# Designing a minibinder for an acidic surface of a DUF1033 protein

The site on this DUF1033 family protein from Granulicatella poses a mixed chemical problem. Aspartates and glutamates crowd around tryptophans, other nonpolar side chains and a small basic patch. A binder has to cover the greasy surfaces while accommodating neighbouring charges, which are costly to separate from water.

Target sequence: MYCVIQTKGVDEPWWMMDDWKEMIVLEEFCSTLEEAKELYKQLVETYTAKYQMKREKHFSCAFWDENECEYCESCEDCLQIYYGVLILTPEGKLYSEGE

Starting minibinder, 94 residues long: SLLIERFVENLFKLEENFGISLEMFFEDVAFKLGKGEITREELVEVATQAAARISEKRLREIVEALDNPGGPDAMKAAHEAIREVKAQARKLNQ

This is the structural model for those sequences.
Amino acid sequence: MYCVIQTKGVDEPWWMMDDWKEMIVLEEFCSTLEEAKELYKQLVETYTAKYQMKREKHFSCAFWDENECEYCESCEDCLQIYYGVLILTPEGKLYSEGE
Amino acid sequence: SLLIERFVENLFKLEENFGISLEMFFEDVAFKLGKGEITREELVEVATQAAARISEKRLREIVEALDNPGGPDAMKAAHEAIREVKAQARKLNQ
Repeated sequence: MYCVIQTKGVDEPWWMMDDWKEMIVLEEFCSTLEEAKELYKQLVETYTAKYQMKREKHFSCAFWDENECEYCESCEDCLQIYYGVLILTPEGKLYSEGE
Repeated sequence: SLLIERFVENLFKLEENFGISLEMFFEDVAFKLGKGEITREELVEVATQAAARISEKRLREIVEALDNPGGPDAMKAAHEAIREVKAQARKLNQ
């Protein structure tokens, strides 16, 4: 099954760093890629209406408010908070166009 | 800076050592700087500035972990280094 993932964290969703699953807010499973793409599109439209800042890479998208950051004590810096939408393949990999 | 130089050198080994796309790293840093692309020299400058803001103790921990890419903390250090450089790029564009 394909999975449409919503994230909130200090990295854009396409990075998928080792601990990225801790950023997952919602997971939705789809039987087909077409269903996943439609759900992804609907979520992107919803987030686009809420956030003015956006960057998309294939079928992953990051949204943010420039004023929303999280202070990182060890970094001694504020890290930008990102809301992400992405699709995982049945193999658990980031879906991108032209697989 | 010898420690800063080692930090920067390790960033250019991220793909070799960790399979982390340097192209993606360059693209994201360029985006945060408000540019379409950046040169290696520009990335070096941003990374140098990022390293200079980190305490010597923390920078040493990161660099020592990166110098041992098979070690248990190496990937975590790679991700932390990437975050520091991205944060510096964001600050430079503000």

Every structure described here is a computed model, and every outcome is a prediction drawn from such models rather than a measurement. Each variant is made from, and compared with, the best design so far, called the reference. The starting design is the first reference, and it meets the target mainly through helices 2 and 5.

## Helix 2 and the tryptophan pair

The first variant carries M24Y, at a binder methionine that rests against the target's Trp14 and Trp15. It underperforms the reference in silico. Tyr24 keeps Trp14 and reaches the target's Lys57 and His58, but leaves Trp15. Among other shifts, binder Arg53 loses its salt bridge to target Asp77. A flexible methionine probably fits the tryptophan pair better than a rigid ring.

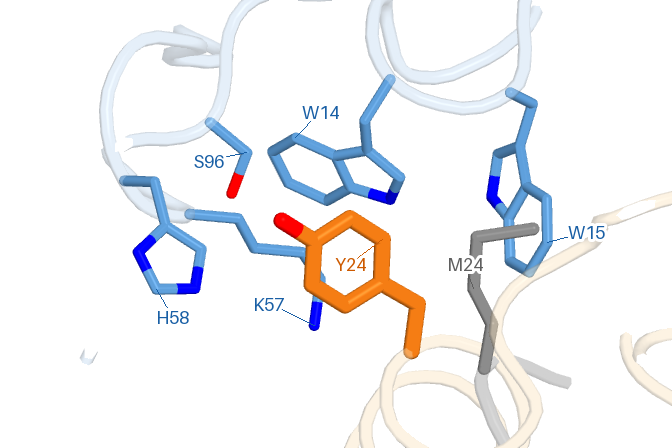
M24Y is shown with the old side chain in gray, the new one in orange, and target Trp14, Trp15, Lys57, His58 and Ser96 in blue. The close-ups each come from a single predicted structure, whose polar contacts are dashed; the text counts only contacts that most of the models share.

One turn along, D28T replaces an aspartate that hydrogen-bonds to and lies against target Trp14 and Trp15, and forms salt bridges with target Arg55 and Lys57, though it sits near the like charge of Glu12. This variant is expected to be a much weaker binder. The model cannot place it on the target reliably, so no new contacts can be read. Losing the carboxylate likely undoes a network that positions helix 2.

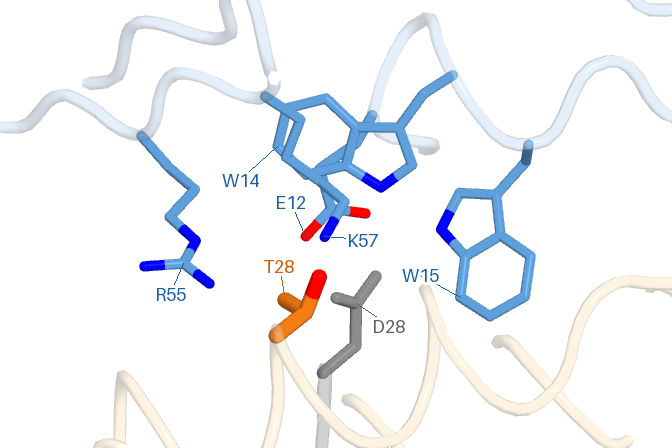
D28T is shown with target Glu12, Trp14, Trp15, Arg55 and Lys57.

## Charged side chains on helices 2 and 5

E80T changes a helix 5 glutamate that has no lasting contact with the target. The variant outperforms the reference in silico by a wide margin and takes its place. Thr80 settles against target Cys75, while binder Ser55 and Arg58 both engage target Glu76. Removing a long, negative side chain plausibly lets this face approach an acidic stretch of the target. A residue can therefore matter without having a partner.

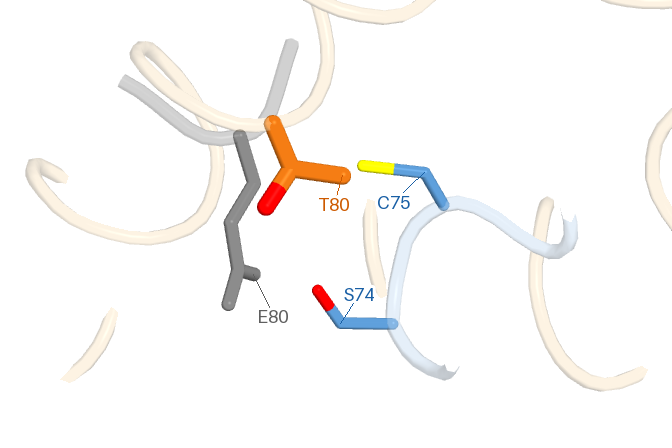
E80T appears beside target Ser74 and Cys75.

D28N puts an amide in place of the carboxylate that links the target's tryptophans and basic patch. In silico, it underperforms the new reference severely, and no trustworthy bound arrangement emerges. Asparagine has nearly the shape of aspartate, so the result suggests that charge and hydrogen-bond acceptance are what count here.

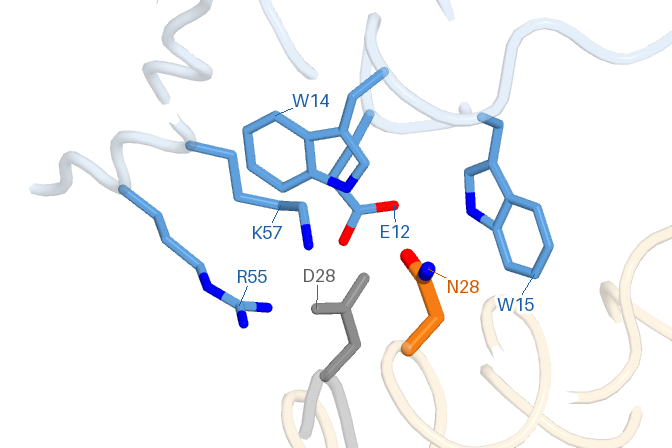
D28N is drawn among target Glu12, Trp14, Trp15, Arg55 and Lys57.

Also on helix 2, K32L replaces a lysine that forms a salt bridge with target Glu12 and a hydrogen bond with target Tyr82. The variant is expected to be a stronger binder and becomes the reference. Leu32 only grazes Tyr82, which now hydrogen-bonds to binder Arg90, and binder Asp28 no longer lies against Trp14. These contacts do not readily explain the gain, although the lysine's interactions may not have repaid the cost of shedding its water.

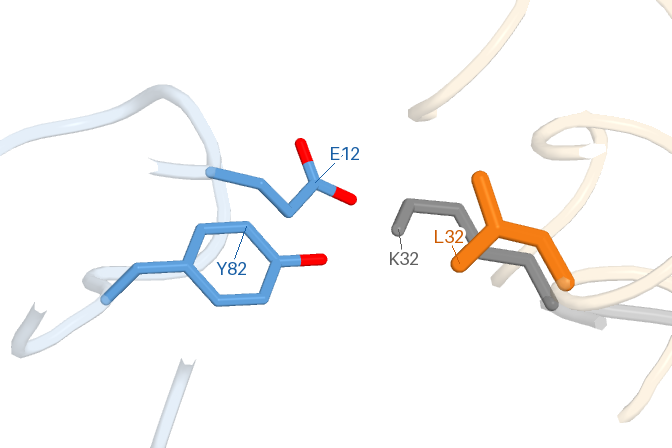
K32L is shown with target Glu12 and Tyr82.

R83L+E84I alters neighbours on helix 5. Arg83 touches target Val10 and Leu79 and pairs with Asp11 and Asp19, while Glu84 touches target Cys75 near the like charge of Asp77. The combination outperforms the reference in silico, and both mutations are carried forward.

Leu83 now covers target Val10, Cys75 and Leu79, and Ile84 also meets Cys75. Elsewhere, binder Ile20 takes over from Ile82 against target Met17, Ile54 reaches target Glu76, and His79 trades contact with target Asp18 for a hydrogen bond to Asp11. Nonpolar side chains probably suit the hydrophobic patch around Cys75, but neither mutation can be credited alone.

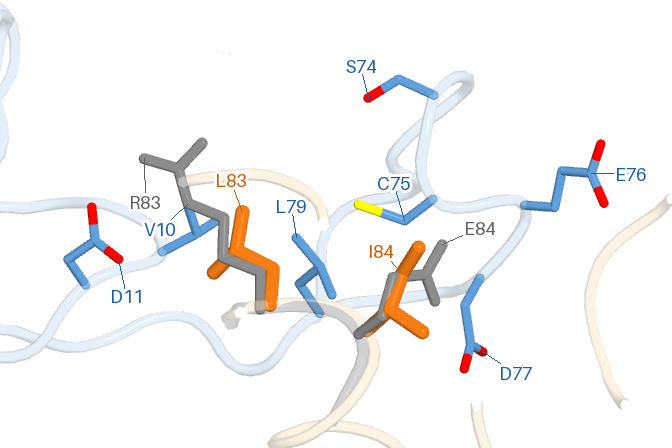
R83L+E84I is shown with target Val10, Asp11, Ser74, Cys75, Glu76, Asp77 and Leu79.

## Around the target's Glu76, and beyond the interface

R58N shortens a helix 4 arginine that lies along target Ser74 and Glu76. Predicted binding is about the same, and the reference stays. Asn58 hydrogen-bonds to Glu76, while target Cys75 gains contact with binder Ile54 and loses it with Thr80 and Leu83. These changes may simply cancel.

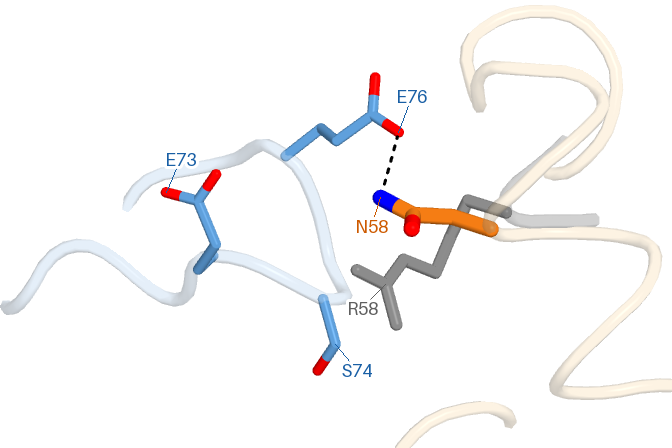
R58N appears with target Glu73, Ser74 and Glu76.

In the preceding binder loop, S55Y replaces a serine that hydrogen-bonds to target Glu76 through both backbone and side chain. The variant ties with the reference in silico and is not kept. Tyr55 retains the backbone bond, and binder Arg58 gains a salt bridge to Glu76, perhaps making up for the lost side-chain bond.

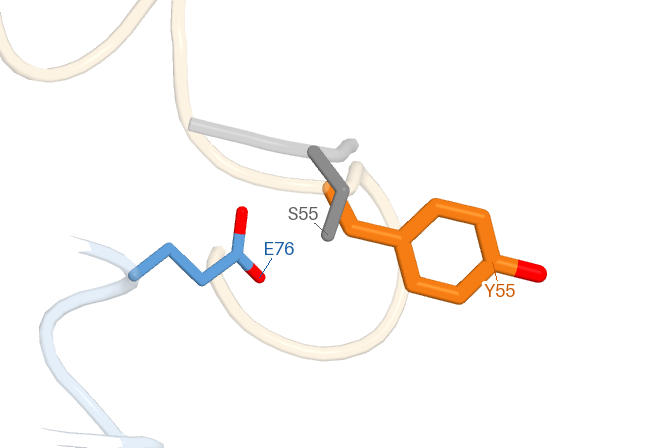
S55Y is drawn next to target Glu76.

D28I+R58L changes both the aspartate facing the target's tryptophans and basic patch and the arginine lying on target Ser74 and Glu76. A weaker binder is expected. Ile28 keeps only nonpolar contact with Trp15, whereas Leu58 touches Ser74, Cys75 and Glu76. Given the earlier variants at position 28, the missing carboxylate is the likelier cause, though this pair cannot separate the effects.

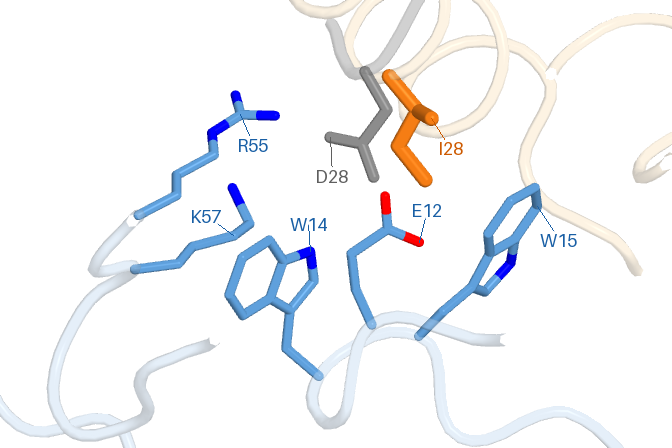
The D28I mutation is shown with target Glu12, Trp14, Trp15, Arg55 and Lys57.

S1G changes the binder's first residue, which has no consistent partner on the target. The prediction hardly moves, and the serine stays. Glycine finds no partner either, as one might expect at a chain end outside the interface.

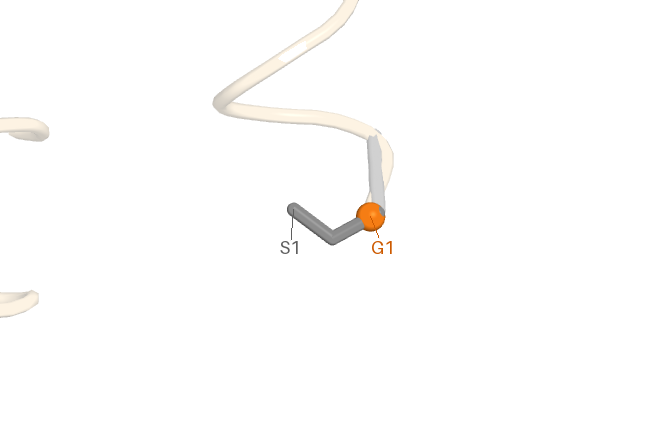
S1G is shown with no target residue near enough to draw.

## Packing along helices 2 and 5

T80S removes a methyl group from the threonine that, in the current reference, touches target Ser74 and Cys75. It performs on a par with the reference in silico, so Thr80 remains. Ser80 exchanges that packing for a hydrogen bond to Ser74. The earlier gain at this position thus seems to come from having a small, uncharged residue more than from any particular contact.

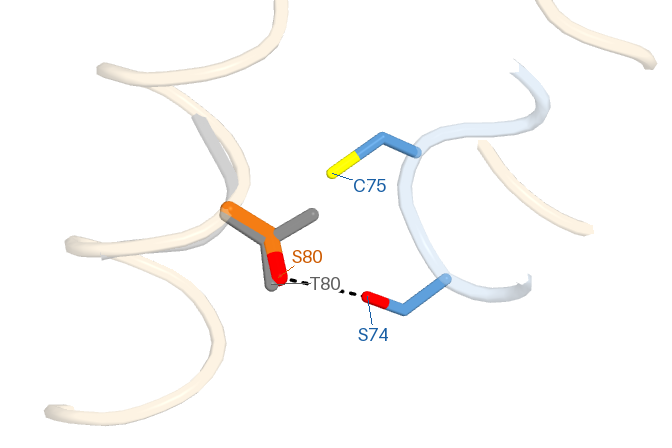
T80S appears beside target Ser74 and Cys75.

I82M replaces a helix 5 isoleucine that leans on target Trp15. The variant is expected to bind about as well, and the reference is unchanged. Met82 reaches both Trp15 and target Met17, while binder Ile20 replaces Phe25 against Trp15. This hydrophobic cluster appears able to rearrange at little cost.

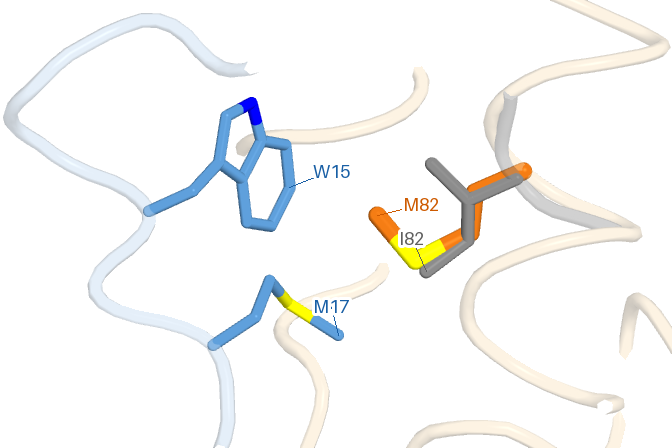
I82M is drawn with target Trp15 and Met17.

F31M+I84Y involves both helices: Phe31 sits against target Arg55 and Trp64, and Ile84 against target Cys75. The variant underperforms in silico by a large margin. Met31 keeps the same partners, and Tyr84 keeps Cys75 while adding a hydrogen bond to the backbone of target Ser74. However, binder Ile54 and Arg58 lose their packing against Glu76, as does Thr80 against Ser74. The bulky tyrosine may push that region apart, or methionine may be a poor substitute for a flat ring, and the variant cannot distinguish these explanations.

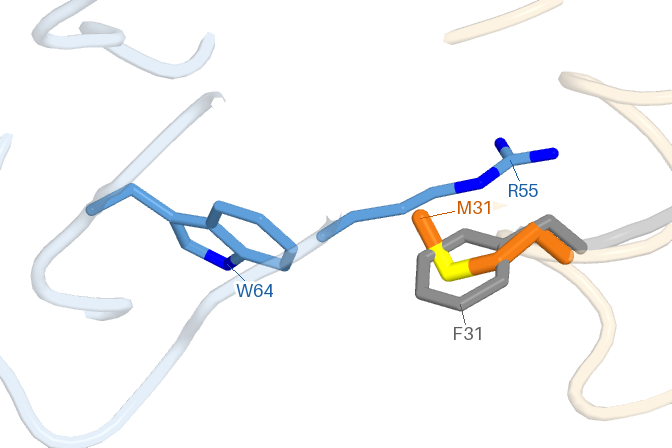
The F31M mutation is shown with target Arg55 and Trp64.

D28E lengthens the acidic side chain that engages target Trp14, Trp15, Arg55 and Lys57. It matches the reference in silico, and Asp28 is retained. Glu28 preserves the salt bridges and the hydrogen bond to Trp14, though not the one to Trp15. Of the replacements tried here, only this one keeps the charge and only this one holds level, which supports a need for a carboxylate.

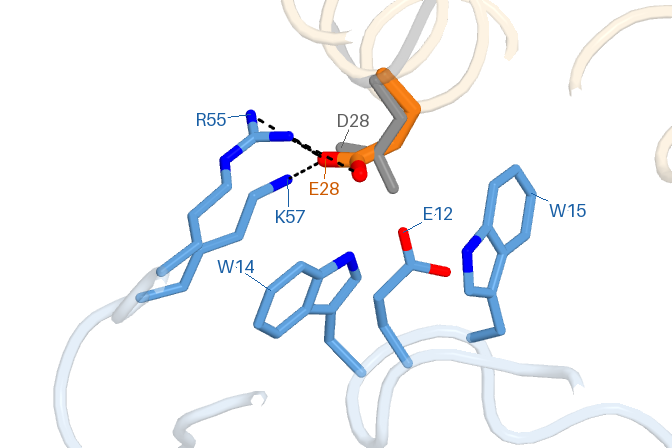
D28E is drawn among target Glu12, Trp14, Trp15, Arg55 and Lys57.

L83F enlarges the leucine that covers target Val10, Cys75 and Leu79. The result is expected to be a weaker binder. Phe83 keeps those partners and also presses on target Asp11. The ring may crowd the patch or screen that carboxylate from water, so an added contact need not be a favorable one.

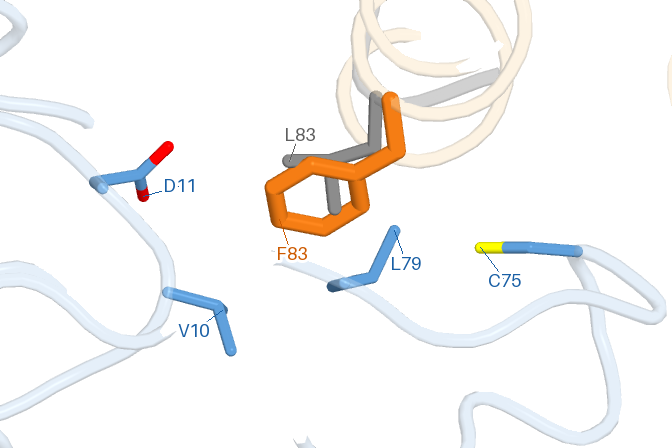
L83F appears with target Val10, Asp11, Cys75 and Leu79.

## The polar rim of helix 5 and the outer surface

K86I replaces a lysine that forms a salt bridge with target Glu12. In silico, this variant greatly underperforms the reference. Ile86 makes no stable contact with the target. Glu12 has already lost binder Lys32 as a partner and lies close to binder Asp28, so Lys86 may be needed to offset the repulsion between those acids.

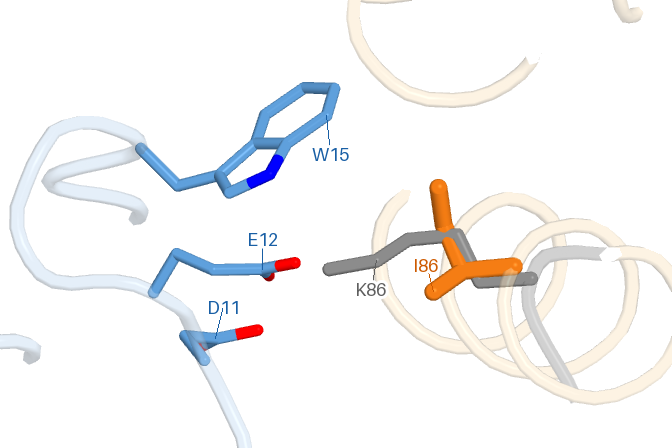
K86I is shown with target Asp11, Glu12 and Trp15.

R90S trims an arginine that touches target Gln80 and hydrogen-bonds to target Tyr82. Expected binding is essentially unchanged, and the mutation is not adopted. Ser90 holds neither contact, which suggests that they contribute little overall.

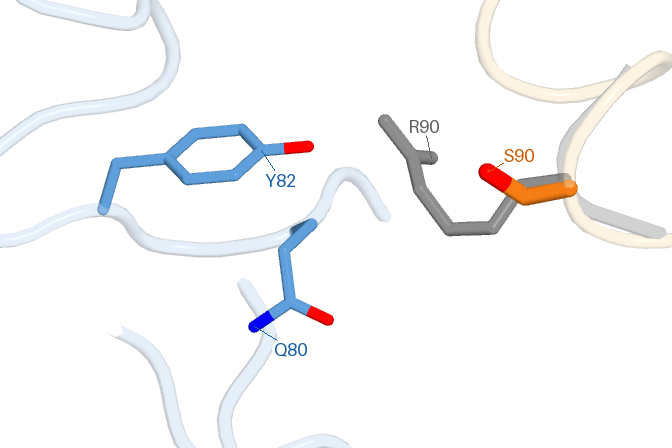
R90S is drawn with target Gln80 and Tyr82.

A87R puts a long, basic side chain where alanine only brushes target Asp77 and Leu79. The variant comes out level with the reference in silico, so alanine stays. Arg87 lies against both residues, forms a salt bridge with Asp77 and hydrogen-bonds to the backbone of target Cys78. The contacts alone would suggest a gain, but immobilizing and desolvating an arginine may cost as much as they return.

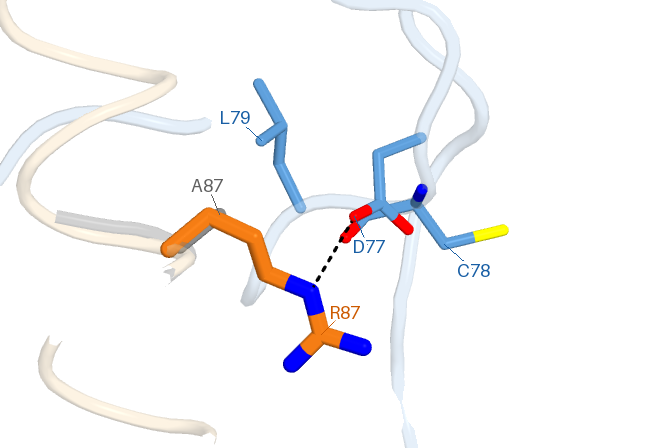
A87R appears with target Asp77, Cys78 and Leu79.

L2E places a charge on helix 1, at a leucine with no persistent target contact. It is expected to be neither a stronger nor a weaker binder and is not kept. Glu2 likewise stays clear of the target, which probably explains the indifference.

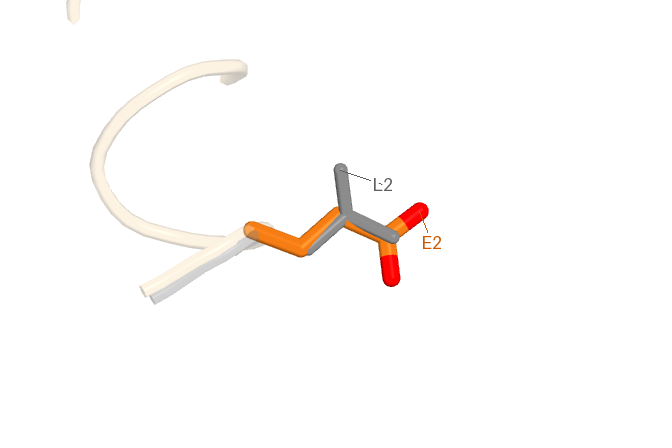
L2E is shown without target residues, as none lies close enough.

## What the target wants from a binder

The best design carries K32L+E80T+R83L+E84I. It far outperforms the starting design in silico, and its interface is modelled with confidence.

Final sequence: SLLIERFVENLFKLEENFGISLEMFFEDVAFLLGKGEITREELVEVATQAAARISEKRLREIVEALDNPGGPDAMKAAHTAILIVKAQARKLNQ

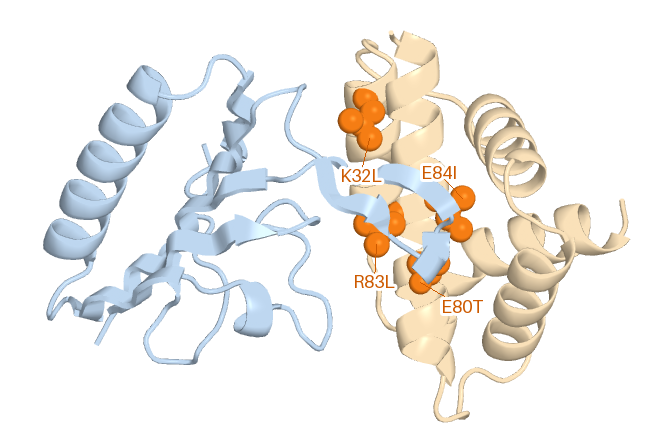
The final complex is shown with the target in pale blue, the binder in pale orange, and side chains that differ from the start as orange spheres.

The predictions favor a few well-placed charges surrounded by closely fitted nonpolar side chains. Binder position 28 calls for a carboxylate, either aspartate or glutamate, facing the target's Trp14, Trp15, Arg55 and Lys57. Position 86 favors keeping its lysine opposite target Glu12. Every variant that removes either charge is predicted to bind more weakly.

Around target Val10, Cys75 and Leu79, the models prefer a small, neutral residue at binder position 80 and the aliphatic pair Leu83 and Ile84. On helix 2, they favor methionine over tyrosine at 24 and leucine over lysine at 32, with Phe31 retained against target Arg55 and Trp64. Either isoleucine or methionine serves at 82, and positions 1, 2, 55, 58, 87 and 90 tolerate the single mutations tried.

The predictions argue against glutamate at 80, aromatic rings at 24 or 83, and the combination of Met31 with Tyr84. They also give no reason to add salt bridges for their own sake, since the computed value of a charge on this surface depends on where it sits.